# Mutating a minibinder against a HIT domain-containing protein

The target is a HIT domain-containing protein from Alteromonadaceae.

Target sequence: MSSPDHGFVLHPCLEADSVFVCRLALCQVRLSLDANYPWLLLIPELSNLKELHHMSHKQQQLLTKESQILATAIENCFEPDKLNIASLGNVVPQLHVHHIARYTSDLAWPAPVWGHSPAGVYNEEVLEKRIEHINQHILETRKGL

Starting binder sequence: NKEQKKGENVFRYIIRRVLRAIASKKFNAKEKLAVIKAAERYLKRDFRYFERRIKDKEARKKAKRAYKAFLKFLKKLEKKIKKQMR

This is the structural model for those sequences.
């Protein structure tokens, strides 16, 4: 099992814009602070990583497995109509893979969430409960795989 | 005004996120500046969003005053962090 790179440092804007959920074998999982969507980030803990194709084949396979775990957990936890899975890195070049639960009734539907509207504000209690809820689903999904 | 109050809440949310991040011992001054600069961009973009949607003239003025006050706070914080880079 591959371990995180000891030199890895989370980008400060990712720290500011999200909260920690859990750590997997390669990646950490974070929850975006935009309350409008159940929006998770999967971040390989590898130093100086900007692009998916710069990862070794083995690392890419592990990332894909961990994306499957996270996506399955999101599906079971939030019952979305669709997932949006994407990497965008113009502002934050550190590789981070968005996993966003989308509903046909959500604020931006059918548009991408980026640039649509200001972030929704989490109430602290709601935020803590959502973190706990998704974390439990991730754990359950890991056990079943 | 409902939209004006939403805007102020969003501005405060941006500030709270910045303050939490820069209080961390993990980041040096350059990294903290990146967070502050990003927050200035969010603040401006979100103010433009709310300004277009607030129809009441008095509520719009209130939103603009809040935006300017929060921006001034971020600029002061930016200046403080830049001194740490010396």

Every structure and binding outcome below is a prediction from computer models of the complex, not a measurement.

## Trial 1: Y13R and R16L

With Y13R and R16L, the binder was predicted to bind far more weakly than its parent, the starting design. In helix 1, Y13 had hydrogen-bonded to the backbone of target L33 and Y122 and packed against L33 and V121, while R16 only grazed V121 and Y122. The variant could not be placed reliably. Losing the well-connected tyrosine was the likelier cause, and the parent was kept.

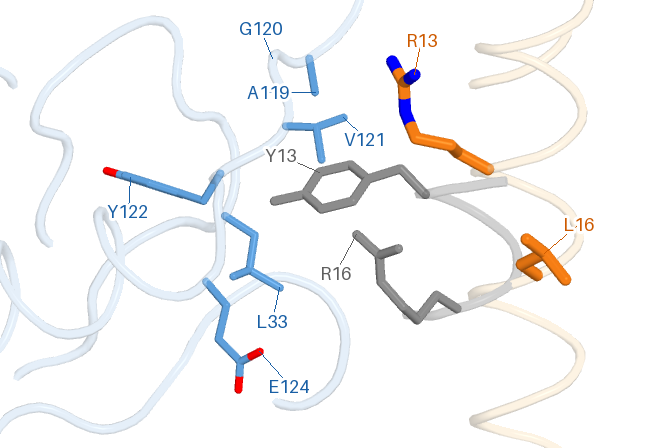
Y13R and R16L near target L33, V121 and Y122, with old side chains gray, new ones orange and target residues blue. These views use one predicted model apiece and draw its polar contacts as dashes; the text follows the consensus of the predictions, so the two can differ.

## Trial 2: E31I and Y49I

E31I and Y49I, both in helix 2, were predicted to impair binding severely. E31 had rested against target P12, and Y49 against S117 and P118. Aromatic rings stack well on proline, which branched isoleucine may not imitate, but no dependable complex emerged to test that idea. Neither mutation was retained.

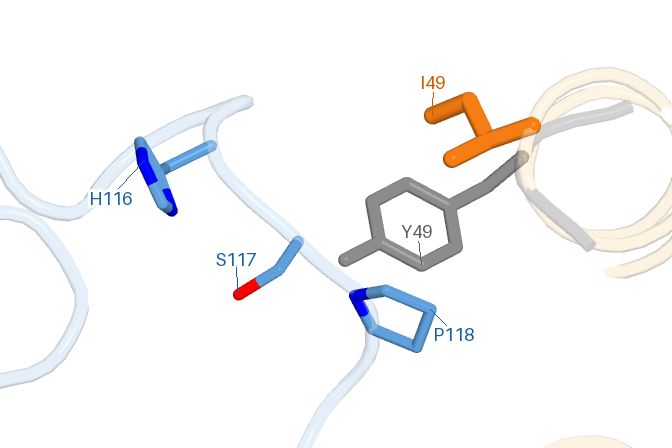
Y49I, overlaid on the parent's pose, beside target H116, S117 and P118.

## Trial 3: Y13M and R17Y

Predicted binding was much weaker with Y13M and R17Y. Binder R17 had formed a salt bridge with target D17 and packed on L33. Tyrosine lacks its charge, and methionine lacks the hydroxyl of binder Y13. Either loss could explain why the variant found no convincing position. The parent stayed.

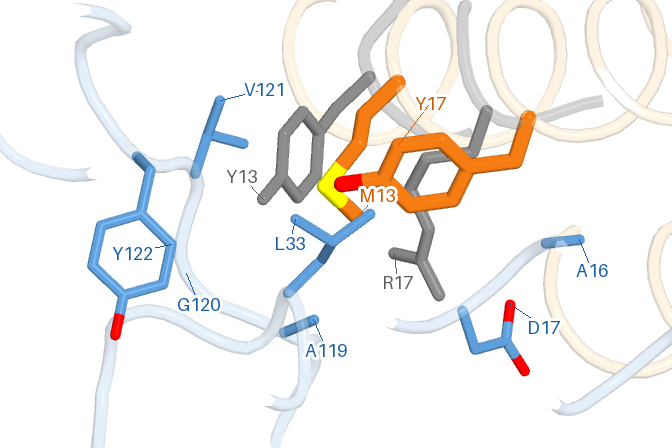
Y13M and R17Y near target D17, L33, V121 and Y122.

## Trial 4: Y13S and A34F

The Y13S and A34F variant was predicted to bind more weakly and was dropped. Serine still touched target V121 but lost the tyrosine's backbone hydrogen bonds and L33 packing. Binder R17 traded its salt bridge for a hydrogen bond to the target L33 backbone. In helix 2, F34 packed on target H11 and C13, where alanine had scarcely reached C13, but this apparently could not offset the losses.

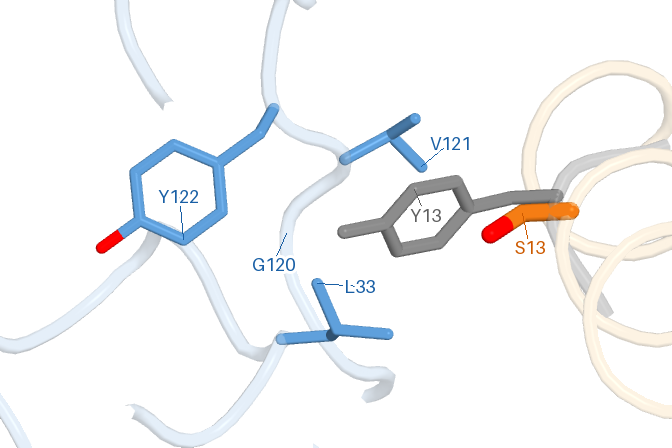
Y13S beside target L33, V121 and Y122.

## Trial 5: R20M and D46M

R20M with D46M was predicted to impair binding greatly. In helix 1, R20 had brushed target E15, A16, S18, V19 and L33, while D46 in helix 2 lay against P118. Methionine removed a charge at each site, but without a trustworthy complex the cause remained unclear. The parent was unchanged.

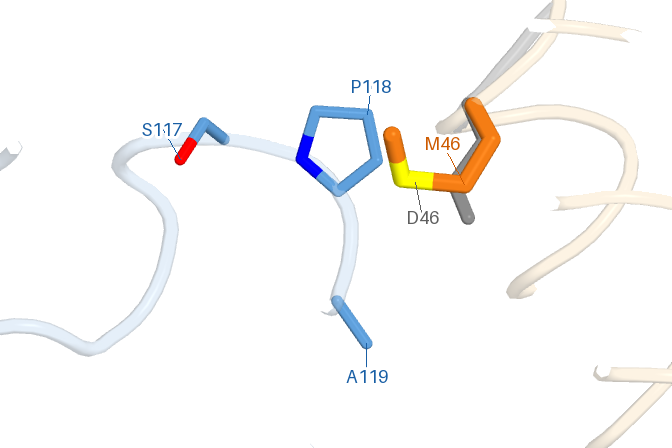
D46M, overlaid on the parent's pose, beside target S117, P118 and A119.

## Trial 6: E31D and V35I

E31D and V35I gave weaker predicted binding and were discarded. The shorter D31 still reached target P12. In helix 2, V35 had packed on target P12, C13 and A16; isoleucine lost C13, and binder A21 lost its contact with A16. Even an extra methyl group may have nudged the surfaces apart, although E31D could have contributed.

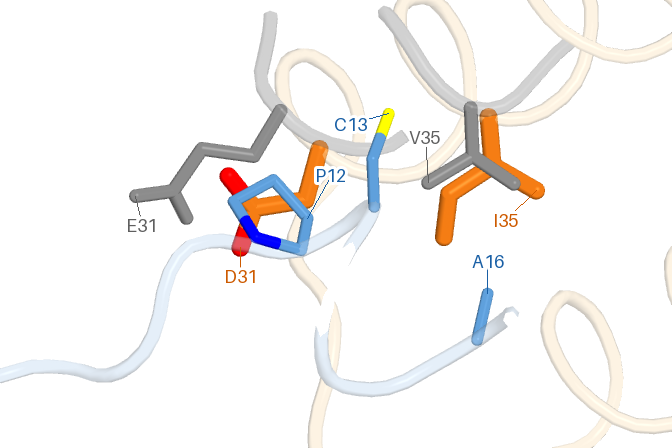
V35I and E31D against target P12, C13 and A16.

## Trial 7: A38S and Y49F

A38S and Y49F left predicted binding about the same. In helix 2, serine skimmed target C13 just as alanine had. F49 preserved the packing on target S117 and P118, suggesting that the ring mattered here and the hydroxyl did not. With nothing gained, the parent remained.

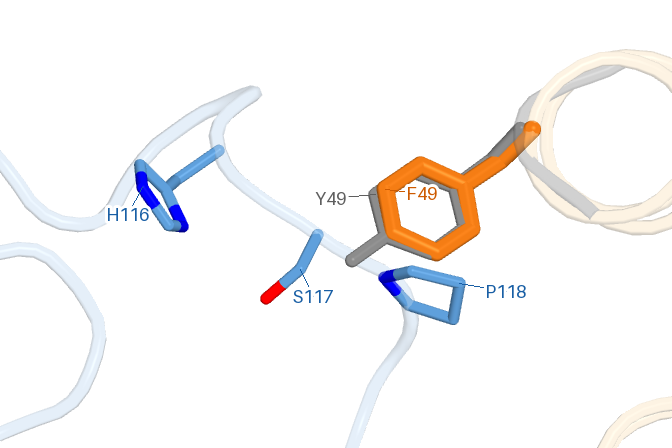
Y49F beside target H116, S117 and P118.

## Trial 8: V35R and Y49W

The binder carrying V35R and Y49W was predicted to bind much more weakly, and no reliable complex was obtained. Arginine put a long, charged side chain where valine had fitted against target P12, C13 and A16. Tryptophan enlarged the ring facing P118. Either might have crowded the interface, and neither was kept.

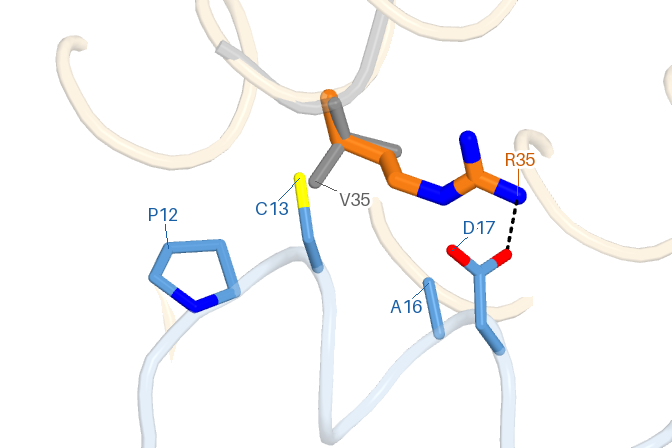
V35R near target P12, C13, A16 and D17.

## Trial 9: N9L and V35W

Predicted binding fell sharply with N9L and V35W, so the parent stood. In helix 1, N9 had made only glancing contact with target V121. The variant's placement was uncertain, but this third unsuccessful enlargement of binder V35 suggested little spare room beside target P12 and A16.

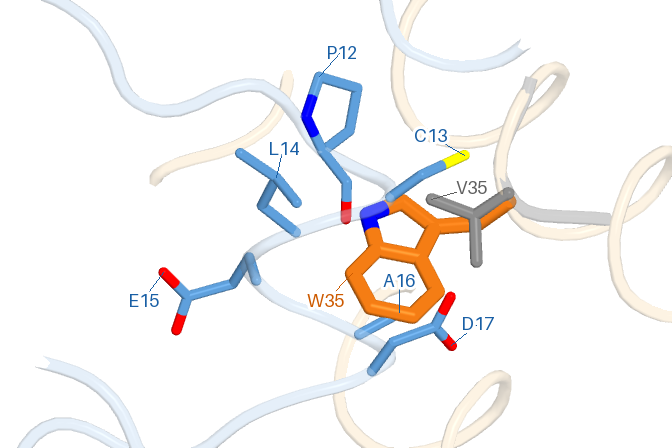
V35W, overlaid on the parent's pose, near target P12, C13 and A16.

## Trial 10: R20I and Y49L

R20I and Y49L were predicted to weaken binding greatly and were set aside. Isoleucine could not offer arginine's hydrogen bond donors near target E15 and A16, and leucine removed the ring facing P118. With no credible bound arrangement, the two effects could not be separated.

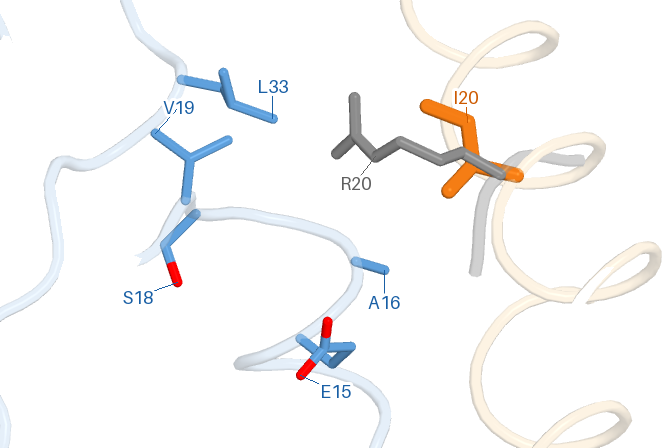
R20I, overlaid on the parent's pose, near target E15, A16 and S18.

## Trial 11: V10A and R20K

With V10A and R20K, predicted binding was far weaker. In helix 1, V10 had packed on target P118, which alanine hardly reached, and K20 made no lasting contact. Binder Y13 also lost its hydrogen bond to target Y122, and binder A21 its packing on A16. These modest substitutions seemed to loosen the whole helix, and both were rejected.

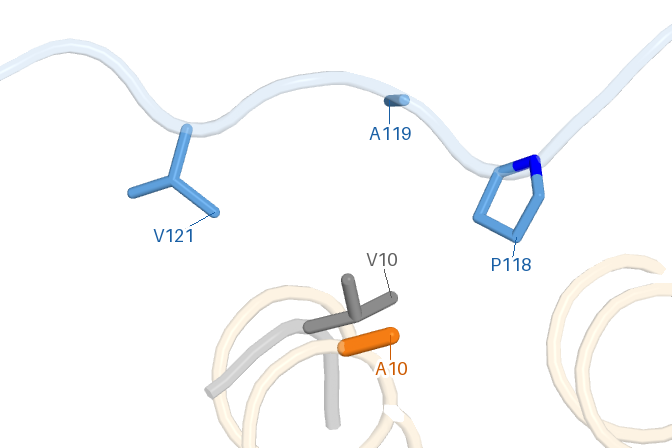
V10A beside target P118, A119 and V121.

## Trial 12: A21I and A38L

The A21I and A38L variant was predicted to bind more tightly. In helix 1, I21 packed on target E15 as well as A16, which alanine had already touched. L38 packed on target C13 and V91, where alanine had only grazed C13. Larger hydrophobic side chains probably filled vacant space, though their separate shares were unknown. This variant became the parent.

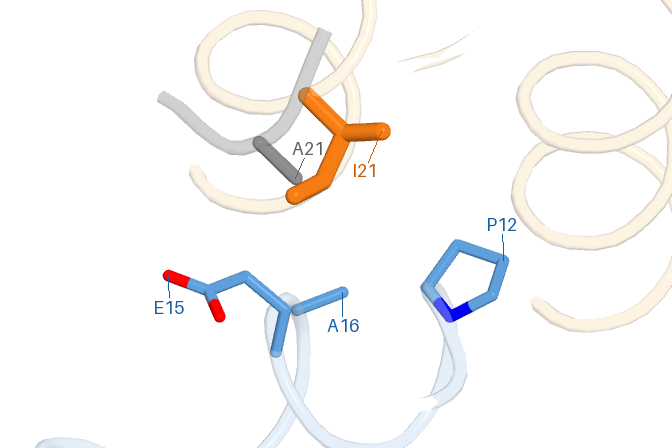
A21I against target P12, E15 and A16.

## Trial 13: Y42R and R86Q

Y42R and R86Q made little difference to predicted binding. In helix 2, Y42 had packed on and hydrogen-bonded to target D17; arginine formed a salt bridge instead, apparently an even exchange. Binder R17 gained packing on target A16 and D17, while the binder's terminal position 86 had no persistent contact either way. The trial 12 parent was retained.

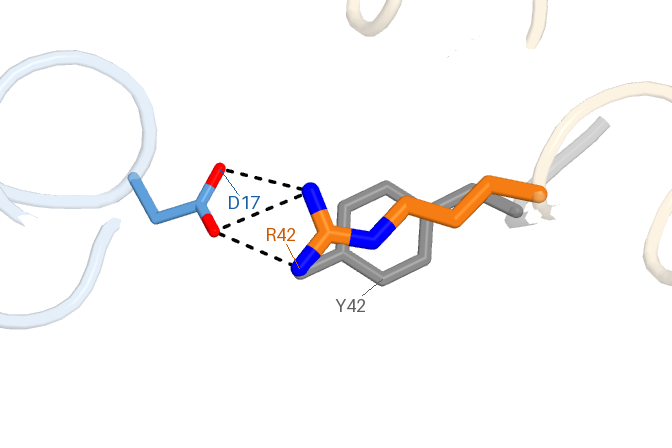
Y42R beside target D17.

## Trial 14: F27Y and A34F

F27Y and A34F were predicted to improve binding. In the binder's loop between the helices, F27 had packed on target P12 and E15. Tyrosine kept those contacts, reached H11, and added hydrogen bonds to E15 and the L10 backbone. F34 again packed on target H11 and C13, and binder I21 reached P12.

Binder V35 lost target C13, and binder Y42 lost its hydrogen bond to D17, but the gains apparently outweighed this. Both mutations joined I21 and L38 in the new parent.

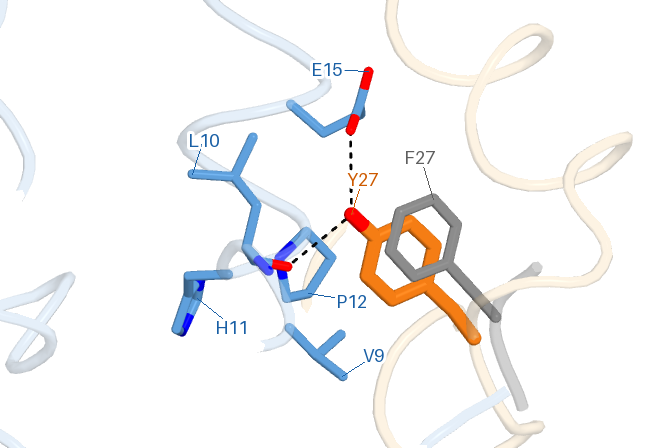
F27Y beside target L10, H11, P12 and E15.

## Trial 15: I21V and L38P

I21V and L38P were predicted to impair binding and were not carried forward. Valine kept isoleucine's contacts with target P12, E15 and A16. Proline barely reached target V91, where leucine had packed, and it also tends to disrupt helices. L38P was therefore the likelier cause, even though binder V35 regained target C13.

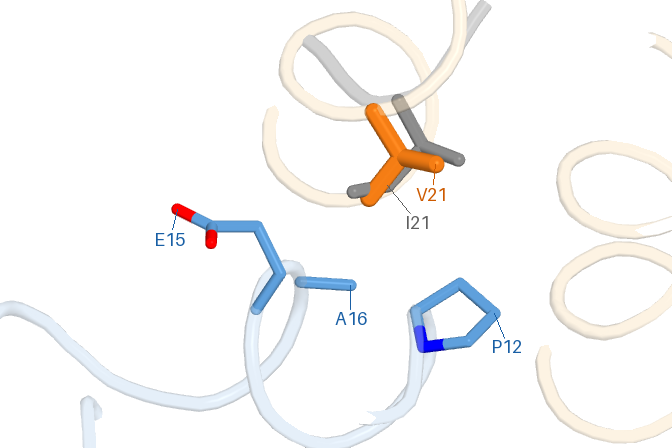
I21V against target P12, E15 and A16.

## Trial 16: Y13W and Y49L

Y13W with Y49L gave much weaker predicted binding. Tryptophan kept the packing on target L33 and V121 and the hydrogen bond to the L33 backbone, but lost the one to Y122. L49 still touched target S117 and P118, perhaps less effectively than a ring. The contact changes alone hardly explained so large a drop. The parent stayed.

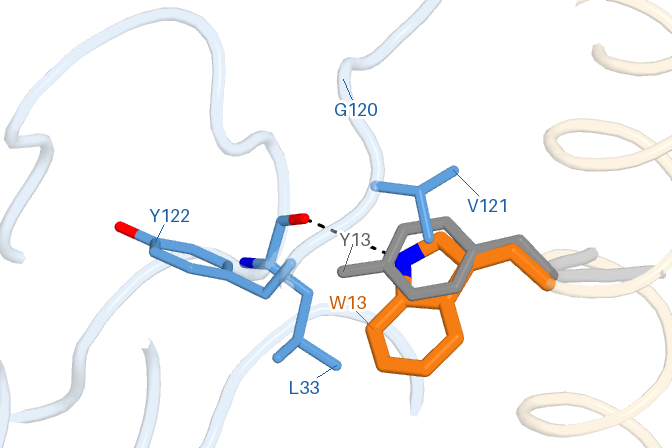
Y13W beside target L33, V121 and Y122.

## Trial 17: N9L and Y13L

The N9L and Y13L variant was predicted to bind more weakly and was discarded. L9 packed on target V121, which asparagine had only brushed. L13 also touched V121 but lost the L33 packing and the backbone hydrogen bonds. Hydrophobic contact alone did not seem to replace tyrosine.

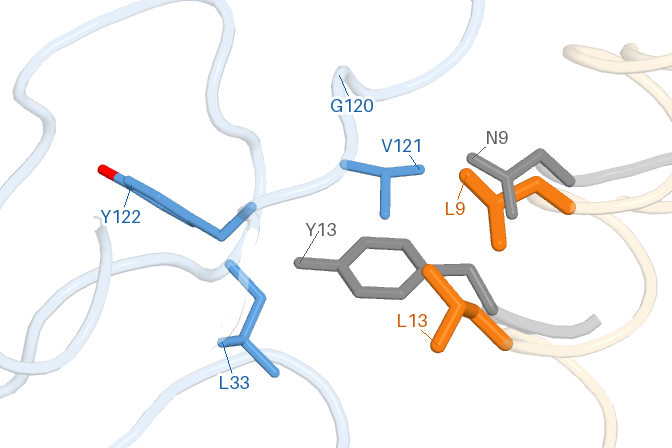
Y13L and N9L near target L33, V121 and Y122.

## What this target wants from a binder

The best design came from trial 14. It carried A21I, F27Y, A34F and A38L and was predicted to bind more tightly than the starting design.

Final binder sequence: NKEQKKGENVFRYIIRRVLRIIASKKYNAKEKLFVIKLAERYLKRDFRYFERRIKDKEARKKAKRAYKAFLKFLKKLEKKIKKQMR

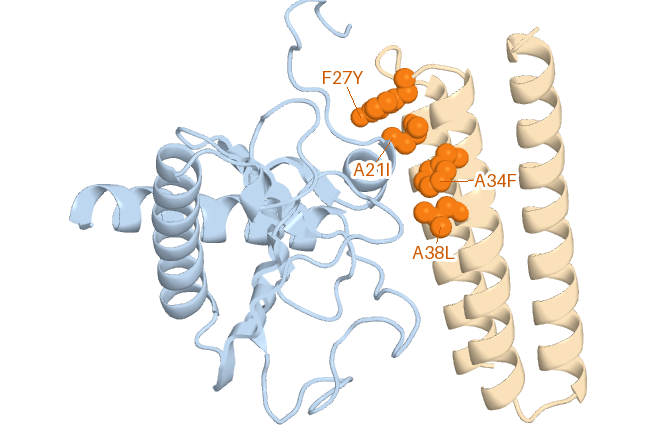
The final complex, with the target pale blue, the binder pale orange and the changed side chains as orange spheres.

Because mutations came in pairs, preferences at single positions are inferences. The predictions favored tyrosine at binder position 13, where it combined packing with hydrogen bonds to the backbone of target L33 and Y122. Around target P118, they favored keeping binder V10, D46 and the unmutated F50, with tyrosine or phenylalanine at 49.

Along target L10 to A16, the models favored tyrosine at binder position 27, hydrophobic side chains at 21 and 34, and compact valine at 35, with leucine at 38 reaching target V91. Binder E31 lay against target P12. Binder R17 and K26 supplied positive charge to target D17 and E15, respectively, and in the final model binder R20 hydrogen-bonded to the backbone of E15 and A16. Binder position 42 accepted tyrosine or arginine.

The predictions argued against replacing binder Y13 or R20, shrinking V10, enlarging V35, putting an aliphatic residue or tryptophan at 49, and placing proline at 38.